# Mutating a nanobody against a Victivallales HTH marR-type domain-containing protein

Target, the HTH marR-type domain-containing protein: MGVDRTYAIRQHRRFMDSWFKLDRNYCRLLKRWDISINTLWVLEHLQRHPEGGEPAVLADQVNMLRQTMTLTLDQLEKRGYLCRTPHKTDRRRKIVTLTPPGQAFAAEVLDVVTGFELAAMEALTGEELEALVENSVKYQEAFEKSLESESKNGSGE

Starting nanobody, numbered sequentially along the chain: QVQLQESGGGLVQAGGSLRLSCAGSGRISDYDWMAWFRQAPGKEREFVSSISKNGDTTVYRDSVKGRFTIARDNAANAVYLQMNSLKPEDTAVYYCAAFSDKPGRWYWGQGTQVTVSS

In silico complex, binder last:
């Protein structure tokens, strides 16, 4: 049994305002290193994969437009944090890897960011944190189900 | 390509010290960086420290700064990691690695176990 639409509209505004504030706080935190949240996601991924990855595959894995990925990688390379290497079987394709300075930078950034995230979670009670996680999953599943329902209706076949 | 062999690992009590060594079968002076990584059980391999080709630049993960010192001796074809004030959290397999800017690739050793007991 769900909520009525008028109540949902009011809560939707509050929910969106909370998301915008969270995004702003991430931007404020990342300013100390002069990086974007897109760069944060790239660093998180490459730190876990020292062997590197193809830019196109990386863009798909972090849900980033390919041109945005290219700009992000260019900025990291200019700062000395990554290298591009020819692909083993097709030298026109490139593999990107973090350099030793890039590995240290990624570790610093991610350790600090994770510290803020965990501190925020610890400000909640166990019940509040469990509810936040559970309800976030529930919301995401409901959204996905609506997309799937529209897709089936649209296909009509 | 270089073959890297680590040694010097072992069991040590918290607060103790170990010195890891890494010997290369090829010339380590051919690589732009030499480095140490570590991997604890159930965790991803993580960067620990690196040293530039000429030894003039060293980089450390914050959690090991002041406790660990990396050094390279190109004449002896070796890299060292002096680990002081060891903590149980430093328990891991430690890997020597070489990095070449061209082609932008890491080359790995076999690993040596370091265990720090409380």
């Amino acid at each position: 049994m769900g909520v009525d639409r008028t109540y949902a509209i009011r809560q939707h505004r509050r929910f969106m305002d909370s998301w915008f504030k969270l995004d702003r706080n991430y931007c404020r935190l990342l300013k100390r290193w002069d990086i974007s949240i897109n760069t944060l996601w790239v660093l998180e991924h490459l730190q876990r994969h020292p062997e590197g990855g193809e830019p196109a595959v990386l863009a798909d894995q972090v849900n980033m437009l390919r041109q945005t990925m290219t700009l992000t990688l260019d900025q990291l390379e200019k700062r000395g944090y990554l290298c591009r290497t020819p692909h083993k079987t097709d030298r026109r394709r490139k593999i990107v890897t973090l350099t030793p300075p890039g590995q240290a930078f990624a570790a610093e950034v991610l350790d600090v960011v994770t510290g803020f995230e965990l501190a925020a979670m610890e400000a909640l009670t166990g019940e509040e944190l469990e509810a936040l996680v559970e309800n976030s999953v529930k919301y995401q599943e409901a959204f996905e189900k609506s997309l799937e329902s529209e897709s089936k209706n649209g296909s009509g076949e | 390509q270089v073959q890297l062999q680590e040694s010097g690992g072992g069991l040590v009590q918290a607060g103790g010290s170990l010195r890891l060594s890494c010997a290369g079968s090829g010339r380590i002076s051919d690589y732009d960086w030499m480095a140490w990584f570590r991997q604890a059980p159930g965790k991803e391999r993580e960067f620990v420290s690196s040293i530039s080709k000429n030894g003039d630049t060293t980089v450390y993960r914050d959690s090991v700064k002041g406790r660990f010192t990396i050094a390279r001796d190109n004449a002896a074809n070796a890299v060292y990691l002096q680990m002081n004030s060891l903590k149980p959290e430093d328990t891991a397999v430690y890997y020597c690695a070489a990095f070449s800017d061209k082609p932008g690739r890491w080359y790995w050793g076999q690993g040596t176990q370091v265990t720090v007991s409380s």

All structures and binding effects here are computed predictions, and none has been tested by experiment.

## R105L

R105L is expected to improve binding. In the binder's CDR3, Arg105 sits near the target's Lys88, bringing two positive charges together. The neutral Leu105 only grazes the target's Thr97, so the gain probably comes from relieving repulsion. This variant becomes the running best.

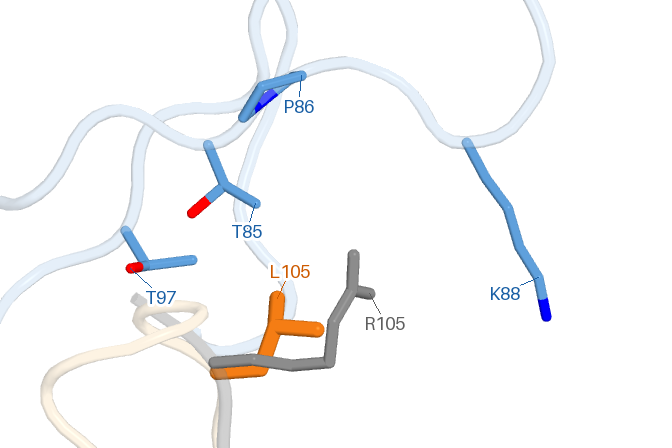
R105L beside target Thr85, Lys88 and Thr97, with the old side chain in gray, the new one in orange and target residues in blue. Here and below, any dashes link polar atoms that lie close in one sampled model; the text goes by what most predictions agree on, which may be fewer bonds.

## S50V/G104S

With S50V/G104S introduced, predicted affinity falls sharply. In the running best, Ser50 in CDR2 brushes the target's Pro100, and the backbone of Gly104 in CDR3 hydrogen-bonds to the target's Thr97. The variant cannot be placed reliably on the target. Both mutations add bulk, but their effects cannot be separated here, and neither is kept.

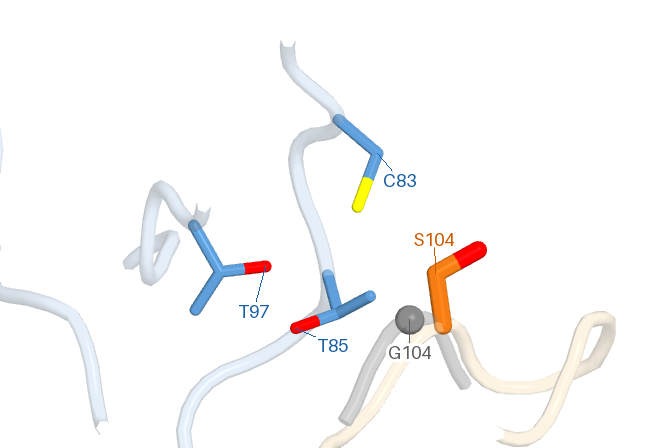
G104S near target Cys83, Thr85 and Thr97.

## V59N/W106Y

The binder with V59N/W106Y is predicted to outbind the running best by a wide margin. In CDR2, Asn59 rests against the target's helical Ala104, as valine did. In CDR3, Tyr106 preserves tryptophan's contact with target Pro100 and its hydrogen bond to the target's Leu98 backbone, and also reaches target Pro50.

Aromatic rings stack well against proline, so this added contact may help, although the credit belongs to the pair. Both mutations are carried forward.

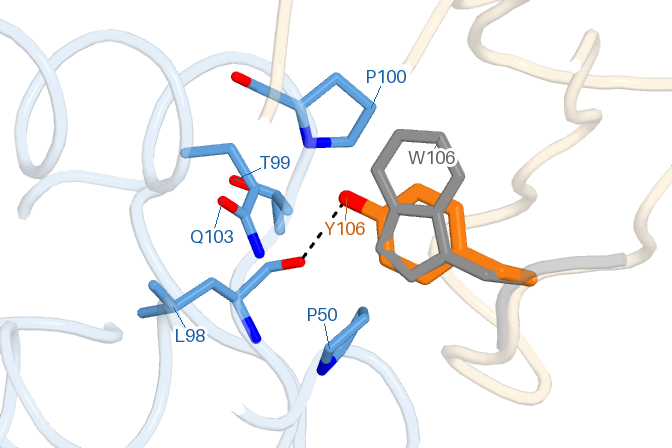
W106Y among target Pro50, Leu98, Thr99 and Pro100.

## S50I/D101N

For S50I/D101N, the prediction is much weaker binding than the running best. Isoleucine puts a branched, nonpolar group where Ser50 skims target Pro100. Asparagine removes the charge of Asp101, a CDR3 residue lying against target Cys83. No dependable complex emerges to show which change matters, and both are dropped.

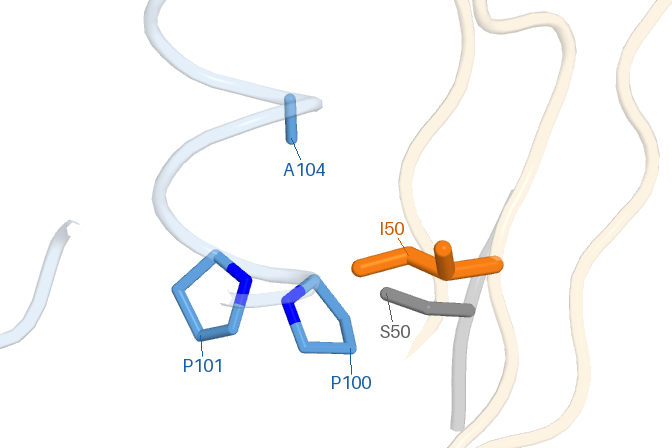
S50I near target Pro100, Pro101 and Ala104.

## P103G/Y106G

For the P103G/Y106G variant, predicted affinity drops far below the running best. Beforehand, the binder's Pro103 makes a backbone hydrogen bond to target Thr85, while Tyr106 engages target Pro50, Leu98 and Pro100. The variant's binding position is uncertain. Two glycines remove the aromatic ring and probably loosen CDR3, and the pair is discarded.

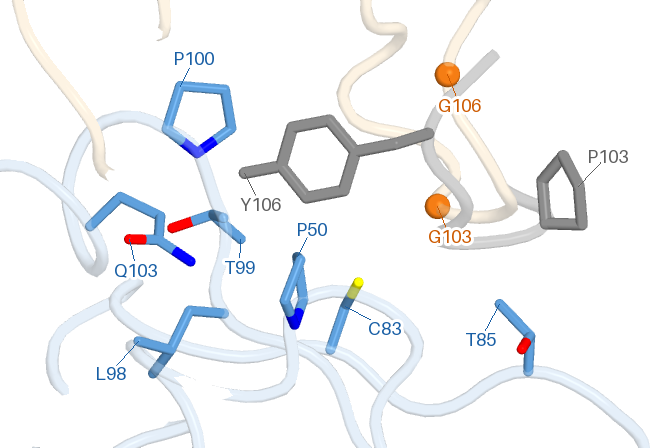
P103G and Y106G with target Pro50, Thr85, Leu98 and Pro100.

## P103D

P103D is expected to strengthen binding. The binder's Asp103 retains proline's backbone hydrogen bond to Thr85, on a target strand, while its Leu105 loses contact with that threonine. These contacts do not explain the gain, though replacing the rigid proline might let the loop settle more comfortably. P103D joins the running best.

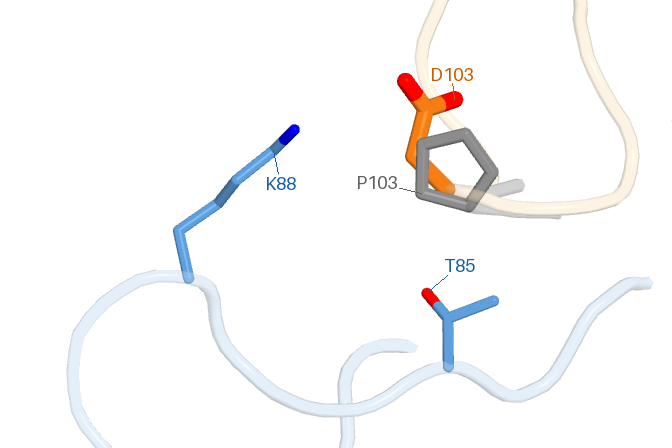
P103D beside target Thr85 and Lys88.

## N59W/D101W

With N59W/D101W introduced, computed affinity falls steeply. The binder's Trp59 still meets target Ala104, and its Trp101 keeps the contact with target Cys83 while adding target Thr99. The contacts alone do not account for the loss. One or both large rings may fit awkwardly, and the running best stands.

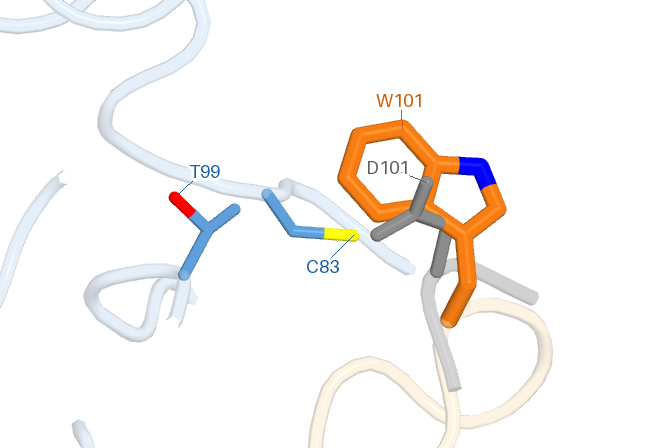
D101W next to target Cys83 and Thr99.

## W33A/G104K

The binder with W33A/G104K is predicted to underperform the running best severely. Alanine removes the CDR1 ring of Trp33, which covers target Pro100 and Pro101. Lysine adds a long, charged side chain where Gly104 bonds to target Thr97. Either could be damaging, but the modeled complex is too uncertain to tell, and neither is retained.

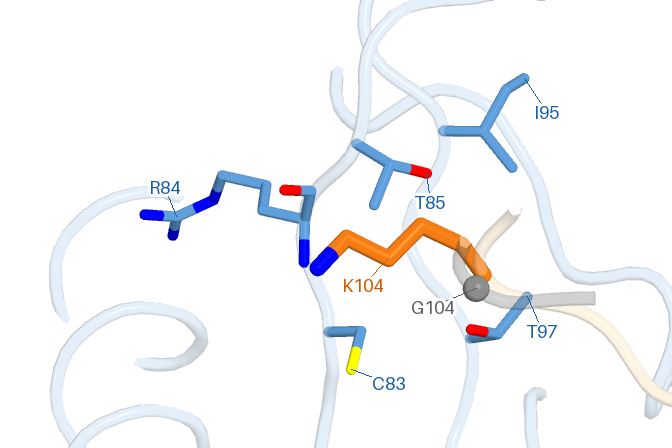
G104K, overlaid on the earlier design's pose, near target Cys83, Thr85 and Thr97.

## Y106V

The forecast for Y106V is much weaker binding. Tyr106 lies against target Pro50 and Pro100 and hydrogen-bonds to the target's Leu98 backbone, whereas Val106 holds no consistent contact. The binder also moves on the target, and its Asp101 leaves target Cys83. Valine seems too short to anchor the loop, so tyrosine stays.

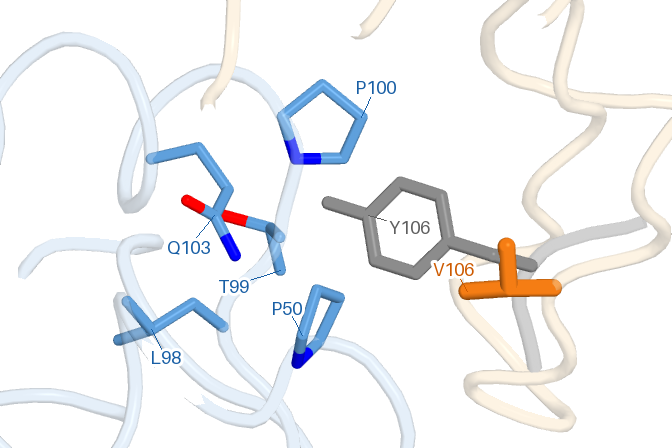
Y106V among target Pro50, Leu98 and Pro100.

## Y106N

For the Y106N variant, predicted affinity falls relative to the running best. Asn106 gives up tyrosine's contacts and only brushes target Glu51 and Lys88. The binder's framework Phe37 gains a contact with target Pro50, but CDR3 loses three links to the target: Asp101 to Cys83, Asp103 to Thr85 and Gly104 to Thr97. A small polar group apparently cannot hold the loop as the ring does, and the mutation is dropped.

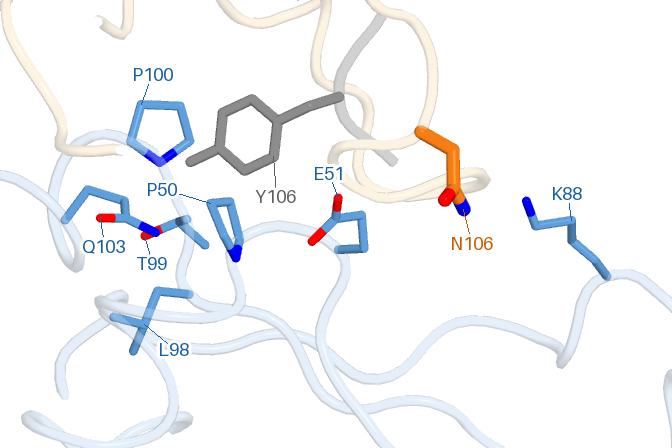
Y106N with target Pro50, Glu51, Lys88, Leu98 and Pro100.

## F99Y

F99Y is expected to leave binding about as it is. In CDR3, Tyr99 keeps phenylalanine's contacts with target Cys83, Thr99 and Pro100 and adds a hydrogen bond to target Thr97. That bond may merely repay the cost of stripping water from the hydroxyl. The running best keeps Phe99.

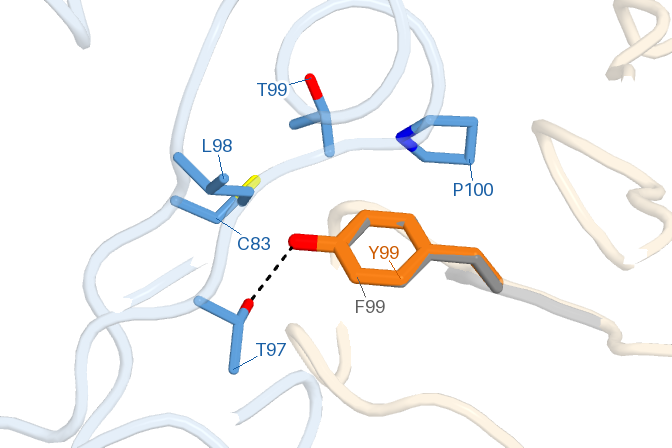
F99Y beside target Cys83, Thr97, Thr99 and Pro100.

## D103S/G104T

With D103S/G104T introduced, modeled affinity declines sharply. The binder's Ser103 loses the backbone hydrogen bond to target Thr85 and only skims that residue. Its Thr104 keeps the bond to target Thr97 and now presses against target Cys83. The branched threonine may push the loop off the strand, but serine could also contribute. Both are set aside.

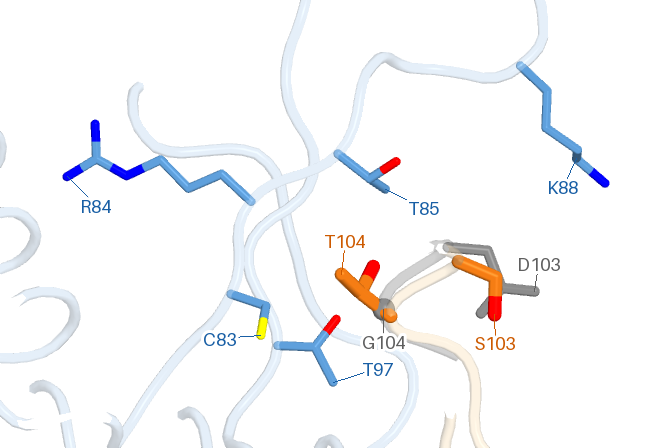
D103S and G104T near target Cys83, Thr85 and Thr97.

## G104A

The binder with G104A is predicted to roughly match the running best. Its Ala104 preserves the backbone bond to target Thr97 and gains contacts with target Cys83, Arg84 and Thr85, while Tyr106 also reaches Thr97. However, the binder's Asp103 loses its hydrogen bond to Thr85. The gains and the loss appear to cancel, and glycine remains.

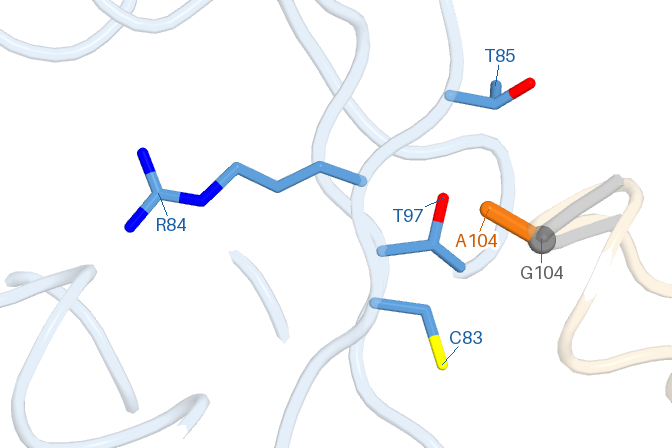
G104A beside target Cys83, Arg84, Thr85 and Thr97.

## F99A/Y106I

For F99A/Y106I, the prediction is a large loss of binding. The pair removes two binder rings that both contact target Pro100, one also reaching Cys83 and Thr99 and the other Pro50 and Leu98. No trustworthy placement is found. Lost aromatic surface is a plausible cause, though each position's share is unknown, and neither mutation is adopted.

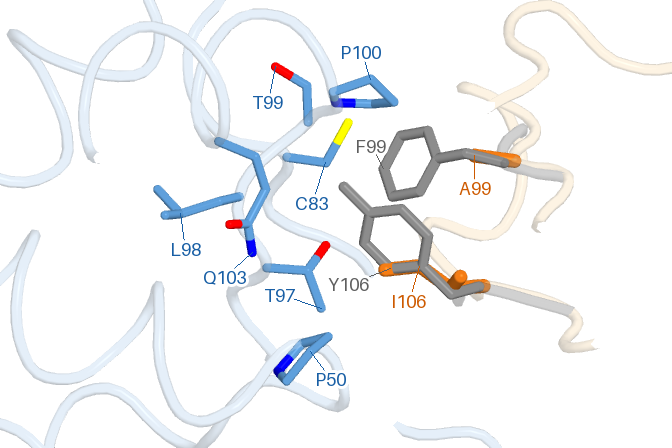
F99A and Y106I, overlaid on the earlier design's pose, with target Pro50, Cys83, Leu98 and Pro100.

## D103N

For the D103N variant, predicted affinity stays about level. The binder's Asn103 makes the same backbone hydrogen bond to target Thr85 as aspartate. This suggests that the earlier gain from P103D depends little on the negative charge. Asp103 is retained.

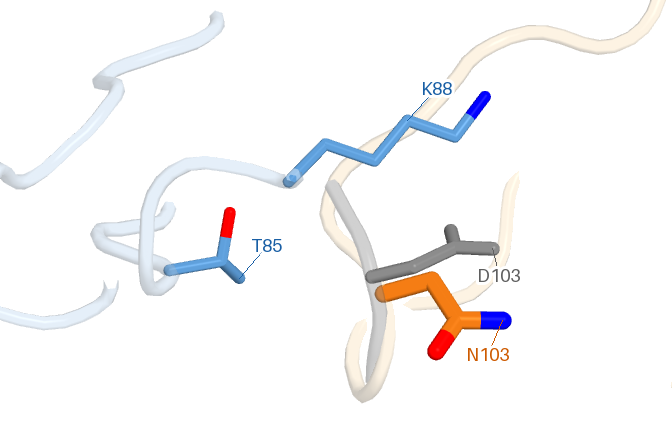
D103N beside target Thr85 and Lys88.

## S50D

S50D is expected to weaken binding greatly. The binder's Ser50 makes only light contact with target Pro100, yet with aspartate the complex can no longer be modeled with confidence. All three larger residues tried here occur in variants with large predicted losses, though only aspartate is tried alone. Space may be tight, and a charge beside proline may add a further cost. Serine stays.

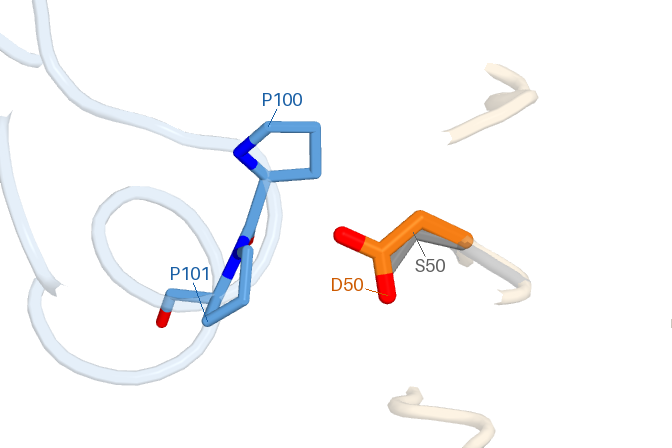
S50D, overlaid on the earlier design's pose, near target Pro100 and Pro101.

## Y106L

With Y106L introduced, computed affinity falls. The binder's Leu106 just grazes target Pro50, losing the contact with Pro100 and the hydrogen bond to the Leu98 backbone. Together with the valine and asparagine variants, this suggests that the site needs a large ring able to hydrogen-bond. Tyr106 is kept.

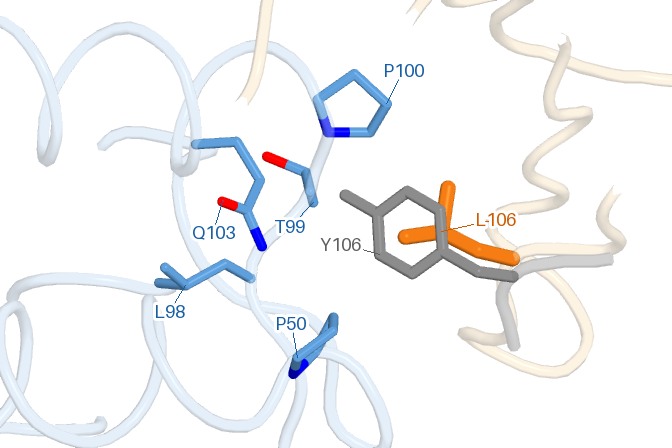
Y106L among target Pro50, Leu98 and Pro100.

## G104S

The binder with G104S is predicted to underperform the running best. Its Ser104 keeps the backbone bond to target Thr97 and adds contacts with target Cys83 and Thr85, while Tyr106 picks up Thr97. These additions do not explain the decline. Since alanine is tolerated, room may run out beyond a methyl group.

The loss is milder than for S50V/G104S, hinting that Val50 contributed there, although the parent designs differ. Gly104 stays.

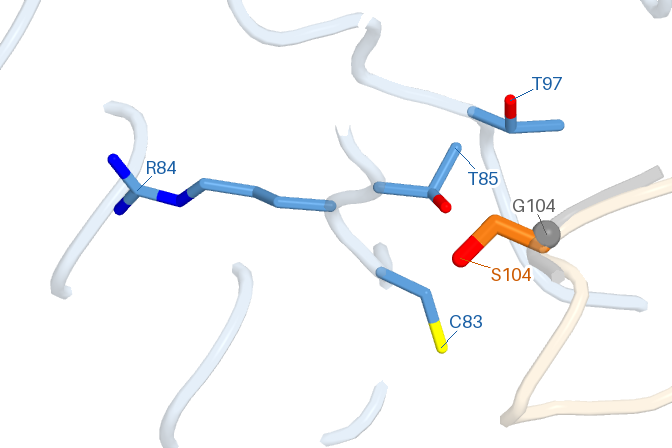
G104S beside target Cys83, Arg84, Thr85 and Thr97.

## The final design

The best design overall carries V59N/P103D/R105L/W106Y. It is predicted to bind far better than the starting nanobody, and its interface is modeled with confidence.

Final sequence: QVQLQESGGGLVQAGGSLRLSCAGSGRISDYDWMAWFRQAPGKEREFVSSISKNGDTTNYRDSVKGRFTIARDNAANAVYLQMNSLKPEDTAVYYCAAFSDKDGLYYWGQGTQVTVSS

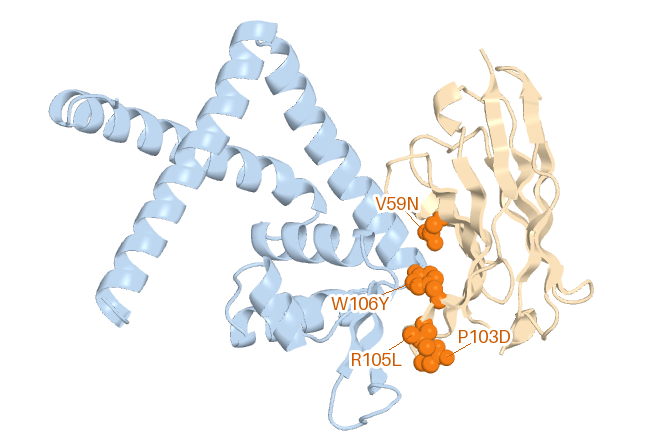
The final complex, with the target in pale blue, the binder in pale orange and side chains that differ from the start as orange spheres.

## What this target wants from a binder

The predictions favor aromatic rings around the target's prolines. Binder Trp33, Phe99 and Tyr106 surround target Pro100, with Trp33 also covering Pro101, and Tyr106 and Trp108 meeting Pro50. Position 106 has the clearest evidence: tyrosine both contacts the prolines and bonds to the target's Leu98 backbone, while valine, leucine and asparagine each lower predicted affinity. Position 99 accepts phenylalanine or tyrosine.

Along the target's strands, the models favor backbone hydrogen bonds from binder positions 103 and 104 to target Thr85 and Thr97. Aspartate or asparagine suits 103, glycine or alanine suits 104, and neutral leucine is preferred to arginine at 105, near target Lys88.

On the helical side, binder Phe37 and Phe47 meet target Gln103, Phe47 and Asn59 meet target Ala104, and Arg61 forms a salt bridge with target Asp111. Of these binder positions, only 59 is varied, and never alone.

The predictions argue against enlarging or charging binder Ser50, going beyond alanine at 104, removing the ring at 106, or placing tryptophans at both 59 and 101. Extra contacts alone do not reliably raise predicted affinity for this target.